User: One residue stands out in this target site: an arginine near the protein's start, a positive charge beside a largely greasy patch. The target is a DUF559 domain-containing protein from Paenibacillaceae, and the binder is a nanobody. I number each chain sequentially from its first residue, not by an antibody scheme.

Target sequence: MDHRFETAYERMMEKALADSSSERKRRLLEKAQAEKTMLANVWWPAVGHLDDLHPEYEMADFKGGTRFADYAYLPPLPFRLIVEIDGFGPHWRDVSRWKFADDLQRQNHLLIEGWNILRFAFDDINEKPRRCQRSLLMGLAKWGGMLKTGQLALDVYDPFGKKDAV

Starting nanobody: QVQLQESGGGLVQPGGSLRLSCAASGSILFISSMGWYRQAPGKQREQVATIYYPGHKEYADSVKGRFTISRDNAKNTVYLQMNSLKPEDTAVYYCNARFVTYDSDLQDSWGQGTQVTVSS

Computed backbone of the complex, before any changes:
Amino acid sequence: MDHRFETAYERMMEKALADSSSERKRRLLEKAQAEKTMLANVWWPAVGHLDDLHPEYEMADFKGGTRFADYAYLPPLPFRLIVEIDGFGPHWRDVSRWKFADDLQRQNHLLIEGWNILRFAFDDINEKPRRCQRSLLMGLAKWGGMLKTGQLALDVYDPFGKKDAV
Amino acid sequence: QVQLQESGGGLVQPGGSLRLSCAASGSILFISSMGWYRQAPGKQREQVATIYYPGHKEYADSVKGRFTISRDNAKNTVYLQMNSLKPEDTAVYYCNARFVTYDSDLQDSWGQGTQVTVSS
């Protein structure tokens, strides 16, 4: 029974909707099904709670405009993570070569700005959720400093981030 | 293969305290949660307390304010401090961990259980 998940999801969405721009609100409502499916099939089974997740996270692009990430994970730890759900279908590349190229450059800019990124195909979320869960947990283990020797950086924290976490 | 070893159970009078420990060992890449469940005779196993990465905690309503879960990440060990024990807390307490290894997807493991008896 997923009563805990549904309660956590409703609370996360209420918080996101209450303090959002008109554009973010519209995106939250339009994209809810795919984004909720990623949580139900991947994030919740792997992590068990939705703390510090921000759906349709609003961010500046390099051209002075605004872009949105499907999720930003911003825990009280020295890393930050973008999680993206990518569609697949016969029309994806046929619709716009510019969109494909723009998406690649967007990812490059996020990496340069210091974001960690995980991307999951929508089909994998539905058909191979355990593979997605494993990738997520491997990322959290690496970036969060929760390896077996794990928290040695807590007392001797390098201002450049995670290089002491391994 | 991951093994969970519980300790700290026993017989205690009502109002007393016990501290349970559970250590995980084996080839573990990452533990996403550790926690405690309990089962009294003739009843279904129920969650008592769970600690999730990186620190989120959940408690059953029946133990809130009396039990405290904590984790030592360096030792892959979870603790359950049980205060103000009642006869209704009598059960076998099982440790659970959800984890990944280098060779496997997310799975969980269970300890063999430790008996807690609260009786006059």

How does the nanobody meet that arginine, and what surrounds it?

Advisor: The arginine is the target's R4. In the starting model, the binder's E58 forms a salt bridge with it and Y52 hydrogen-bonds to it, both from CDR2. Nearby, the binder's F30 and Y53 pack on a greasy patch that includes the target's L140 and M146, while CDR3 runs along the target's R130, R134 and L137. All of this, structures and binding effects alike, is computed and would need experiments to confirm. I'll call the best design so far the incumbent.

User: My supervisor asked me to check trial 1: is the Y53L version, changed in CDR2, a better binder than the incumbent?

Advisor: No, it is predicted to be a far poorer binder. Y53 packs on the target's L77, L140 and M146, and its backbone hydrogen-bonds to H49. With L53, the model finds no placement it trusts. Leucine is greasy too, so the loss probably reflects the missing aromatic ring or hydroxyl. The incumbent stays.

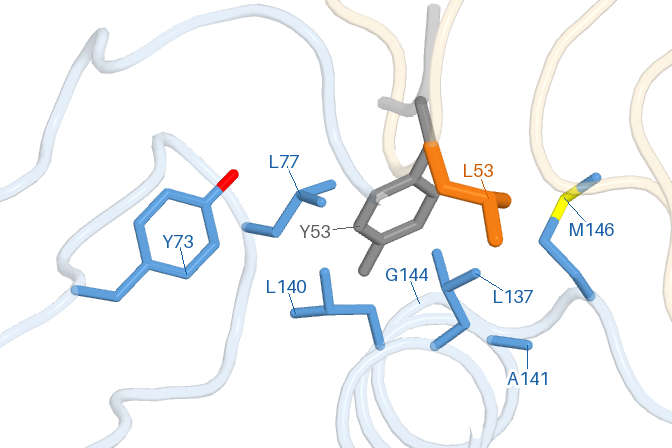
Y53L, old side chain gray and new one orange, near the target's L77, L140 and M146 in blue. Only one of the repeated predictions is pictured each time, with dashes for its possible hydrogen bonds; some don't hold up in repeat predictions, and the text doesn't count them.

User: Trial 2 combines F30W in CDR1 with Y102Q and D105Q in CDR3. Tell me plainly whether these mutations help or harm binding.

Advisor: They harm it, by a wide margin in the predictions. F30 packs on the target's L137, L140, A141 and M146; D105 packs on R130; and Y102's backbone hydrogen-bonds to R134. No dependable pose remains for the triple variant. D105Q removes a negative charge beside the positive R130, which may hurt, but the trial can't apportion blame. The incumbent is unchanged.

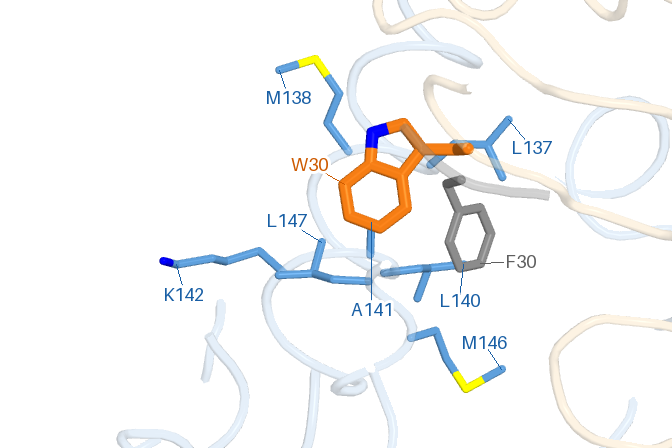
F30W, laid onto the earlier design's pose, near the target's L137, L140, A141 and M146.

User: Is the trial 3 set, I28N in CDR1, Y52G in CDR2 and S104G in CDR3, a gain-of-affinity change?

Advisor: No, predicted affinity drops severely, and the incumbent stands. I28 has no steady target contact. Y52 hydrogen-bonds to the target's R4 and packs on G48 and H49, while S104's backbone hydrogen-bonds to R134. The variant's pose is too uncertain to read. Glycine has no side chain to replace what Y52 does, a plausible contributor, though the three mutations aren't separated.

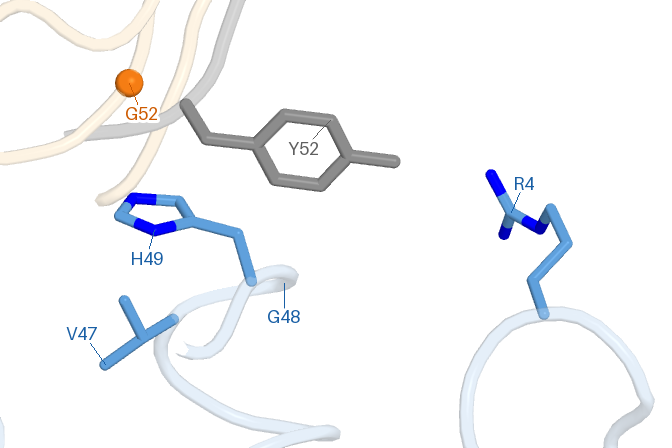
Y52G near the target's R4, G48 and H49.

User: True or false: compared with the incumbent, trial 4's F30L, Y53I and L106P change binding very little.

Advisor: False; binding is predicted to deteriorate greatly. F30 and Y53 both pack on the target's greasy patch, and L106, in CDR3, packs on L137. The modelled complex loses its reliable arrangement. Y53I again swaps the aromatic ring for a purely greasy chain, as Y53L did, so it may contribute, but F30L and L106P could matter as well. The incumbent remains.

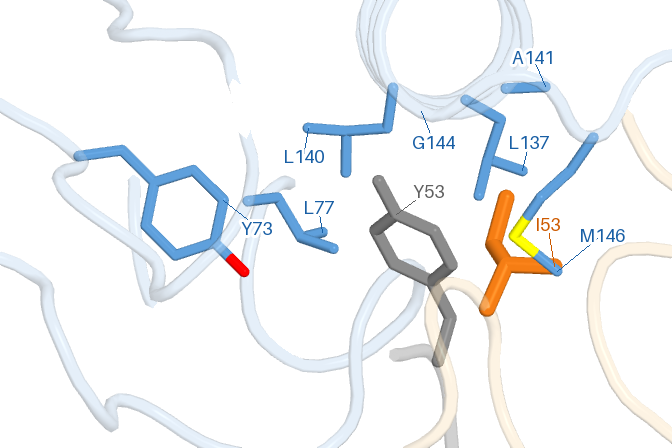
Y53I near the target's L77, L140 and M146.

User: Is D105E, the single CDR3 mutation in trial 5, an upgrade over the incumbent?

Advisor: No, it's a predicted downgrade, plain but not among the most drastic. D105 packs on the target's R130; E105 only grazes R134. The pose shifts, and the backbone hydrogen bonds from T101 and Y102 to R134 disappear. The charge is the same, so glutamate's extra length is the likelier problem. The incumbent keeps its place.

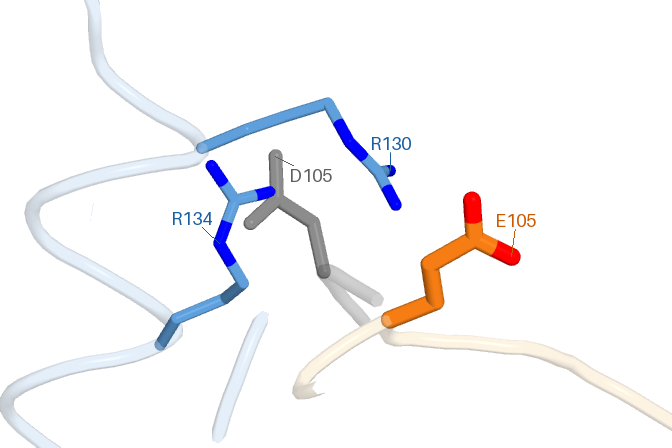
D105E near the target's R130 and R134.

User: For trial 6, S27A and I28S in CDR1 with Y52E in CDR2, what is the direction of any change in binding?

Advisor: Downward: binding is expected to fall far below the incumbent's, which carries on. S27 and I28 make no steady contact with the target, so attention turns to Y52. Glutamate offers a negative charge near the target's R4 but loses the aromatic surface that packs on G48 and H49. That may be a poor exchange, although no trustworthy pose shows it and the mutations came together.

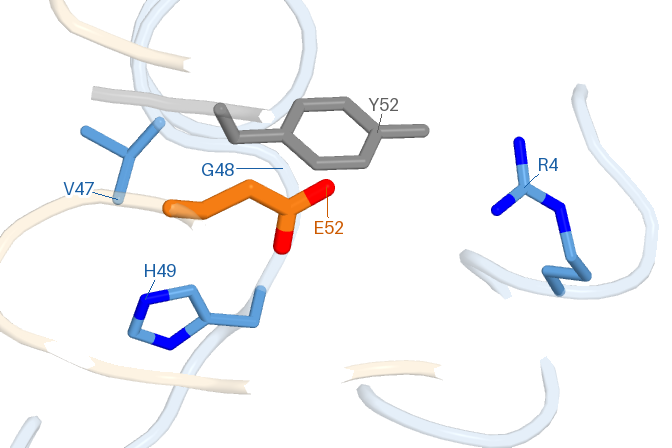
Y52E near the target's R4, G48 and H49.

User: My supervisor also wants trial 7 checked: is the version with Y52P in CDR2 and S104K and L106I in CDR3 a better binder than the incumbent?

Advisor: No, it's predicted to be much poorer, and the incumbent stays. Y52P gives up the hydrogen bond to the target's R4, since proline's side chain has no polar group. S104K puts a positive charge near R134, and L106I reshapes a side chain that packs on L137. Any of these could contribute; the model gives no firm pose to decide between them.

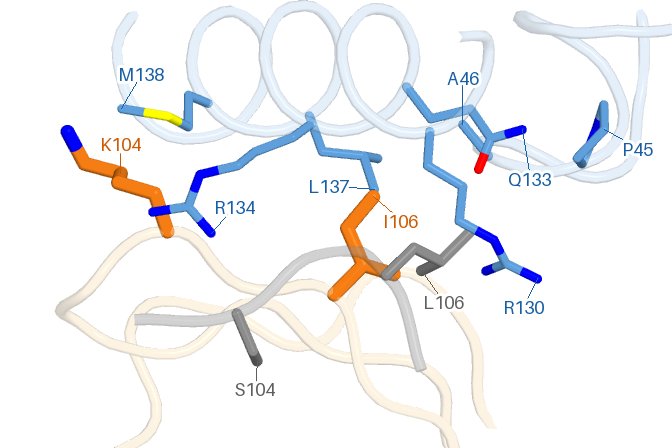
L106I and S104K, laid onto the earlier design's pose, near the target's R134, L137 and M138.

User: Tell me plainly whether trial 8's G26F in CDR1, with Y102E and S104A in CDR3, helps or harms binding.

Advisor: It harms binding, with a large predicted loss, so the incumbent holds. G26 doesn't steadily touch the target. Y102 and S104 each hydrogen-bond to the target's R134 through their backbones, not their side chains. Y102E even adds a negative charge near that arginine, so simple charge matching doesn't explain the result. With no dependable pose, the cause stays open.

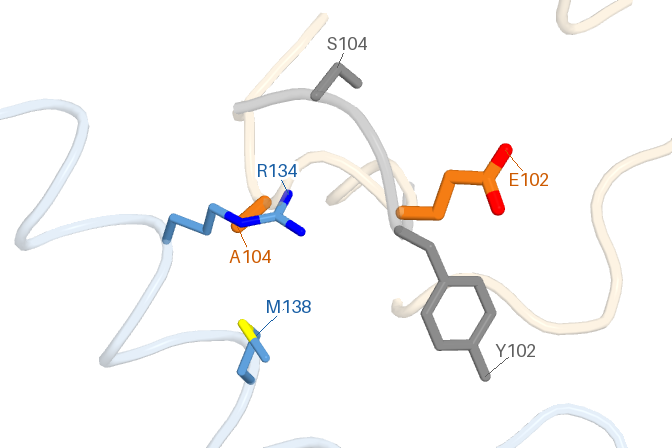
S104A and Y102E, laid onto the earlier design's pose, near the target's R134 and M138.

User: Trial 9 makes F30W alone. Is it a gain-of-affinity substitution?

Advisor: No, it sharply reduces predicted affinity. F30 packs on the target's L137, L140, A141 and M146, and W30 leaves the model without a credible placement. Tryptophan is also aromatic and greasy, so its greater bulk is the likelier difficulty. This isolates one member of the trial 2 trio as damaging by itself. The incumbent remains the starting design.

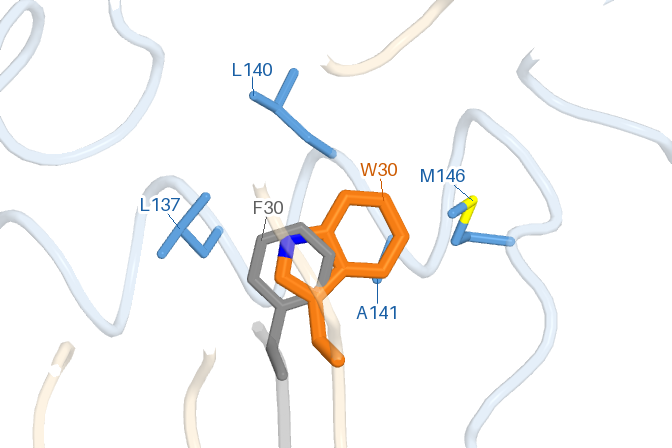
F30W near the target's L137, L140, A141 and M146.

User: True or false: compared with the incumbent, V100L in CDR3, trial 10, changes binding very little.

Advisor: False; binding is predicted to improve. V100 packs on the target's L137, while L100 packs on both L137 and R134, with some shift in the pose. Leucine's larger greasy side chain probably covers more of the surface. The V100L design becomes the incumbent.

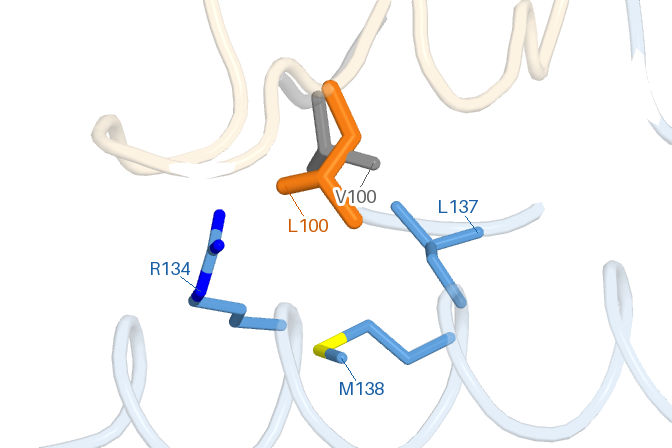
V100L near the target's R134, L137 and M138.

User: Is trial 11, adding E58D in CDR2 and F99G and Y102V in CDR3, an upgrade over that incumbent?

Advisor: Yes, it's a predicted upgrade, and all three mutations carry forward beside L100. D58 keeps the salt bridge with the target's R4, and position 99 has no steady target contact before or after. V102 loses the backbone hydrogen bond to R134 and only brushes it. Elsewhere, L100 gains packing on M138 while Y53 loses L140. These mixed contacts don't clearly explain the gain, and no single mutation can claim it.

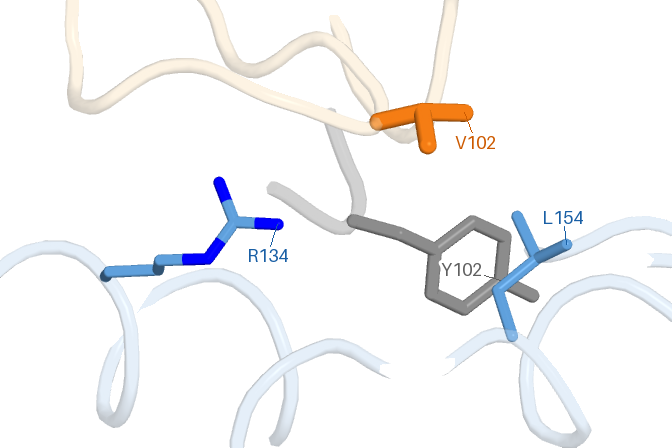
Y102V near the target's R134 and L154.

User: For trial 12, H56P in CDR2 with S104K and D105E in CDR3, which way does binding go?

Advisor: Downward, and steeply, in the predictions; the trial 11 design stays the incumbent. P56 still packs on the target's H49 and D51 but loses the hydrogen bond to D51. K104 packs on M138 but gives up S104's backbone hydrogen bond to R134, and E105 swaps packing on R130 for a faint touch on R134. The pose moves: S32 leaves L137, and Y53 and N73 leave M146, with N73 now on D155. D105E was harmful alone in the starting design, but the shares here are unknown.

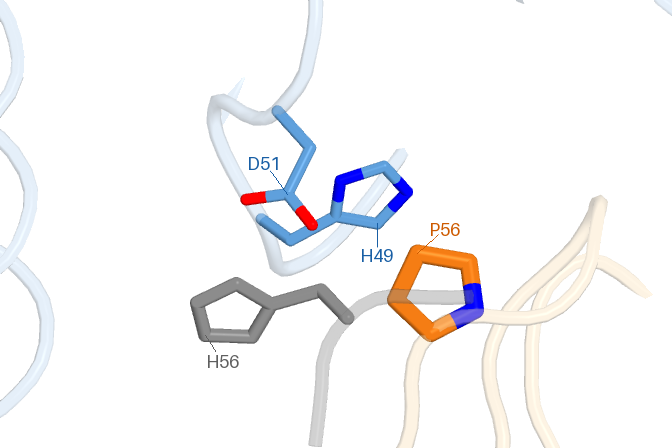
H56P near the target's H49 and D51.

User: My supervisor wants S104K checked alone, as trial 13. Is it a better binder than the incumbent?

Advisor: No, it's predicted to be far poorer, so the incumbent doesn't change. S104's backbone hydrogen-bonds to the target's R134; for K104 the model offers no reliable pose. Placing a positively charged side chain near a positively charged arginine probably causes repulsion. This mutation is therefore enough for a large predicted loss without partners.

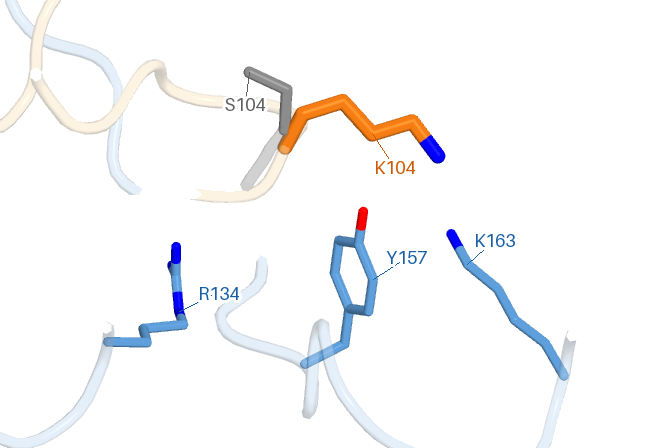
S104K near the target's R134, Y157 and K163.

User: Tell me plainly whether trial 14's L29R and S32K in CDR1, with S104G in CDR3, help or harm binding.

Advisor: They harm it, again by a large predicted margin, and the incumbent stands. Locally, little is lost: R29 makes only slight contact, as L29 did, K32 hydrogen-bonds to the backbone of the target's P45 as well as A46, and G104 keeps its backbone hydrogen bond to R134. But the pose shifts. Y52 loses R4, R98 loses the backbone of P45, and N73 loses M146, while F30 gains G145 and Y53 gains G144. Two added positive charges near an arginine-rich surface may be unhelpful, but the trial doesn't isolate them.

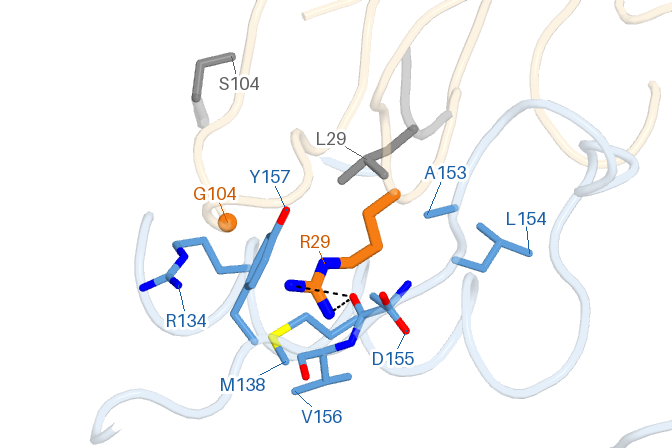
L29R and S104G near the target's R134, M138 and Y157.

User: Is Q107T in CDR3, trial 15, a gain-of-affinity substitution?

Advisor: No, predicted affinity is about the same, so the incumbent is kept. Q107 has no steady contact with the target, and T107 merely skims R130. With so little interaction either way, a small effect is unsurprising.

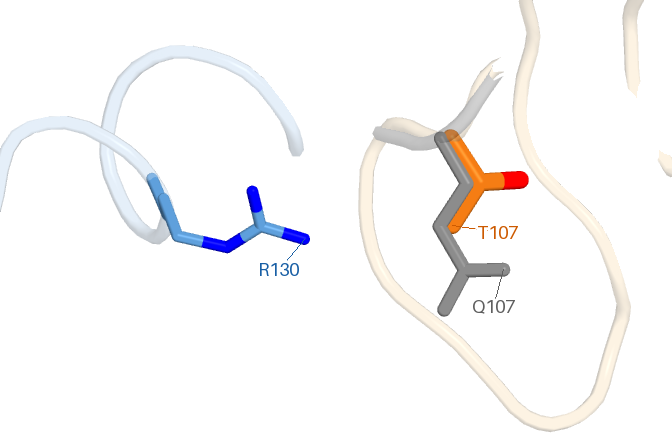
Q107T near the target's R130.

User: Which design is best overall, and what does this target want from a binder?

Advisor: The trial 11 design is the overall best: the start plus V100L, E58D, F99G and Y102V. It is predicted to be better than the start, with moderate confidence in its interface.

Final nanobody: QVQLQESGGGLVQPGGSLRLSCAASGSILFISSMGWYRQAPGKQREQVATIYYPGHKDYADSVKGRFTISRDNAKNTVYLQMNSLKPEDTAVYYCNARGLTVDSDLQDSWGQGTQVTVSS

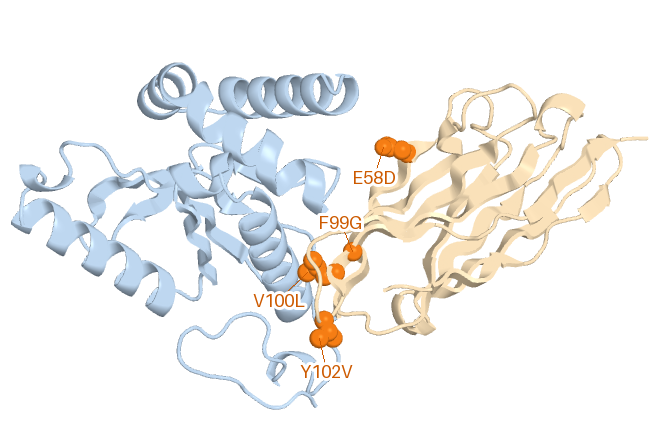
The whole final complex, target pale blue and binder pale orange, with the side chains changed from the start as orange spheres.

The predictions favor an aromatic anchor on the target's greasy patch: phenylalanine at 30, since tryptophan alone fails, and tyrosine at 53, since leucine alone fails. Leucine at 30 and isoleucine at 53 failed only together. At 58, an acid suits the target's R4; both glutamate and aspartate keep the salt bridge. Tyrosine at 52 looks worth keeping for R4, G48 and H49, though its replacements were always tested in company.

In CDR3, leucine at 100 is favored over valine for covering L137 and R134. Aspartate at 105 is favored over the longer glutamate near R130. Avoid lysine at 104, beside R134; glycine and alanine there remain unresolved. Leucine at 106 also looks sensible, but its alternatives were never isolated. Valine at 102 and glycine at 99 are acceptable in the best combination, and 107 tolerates threonine. Finally, S32 and R98 use their side chains to hydrogen-bond to the target's backbone at A46 and P45, so polar groups there are a reasonable choice, if not a proven need.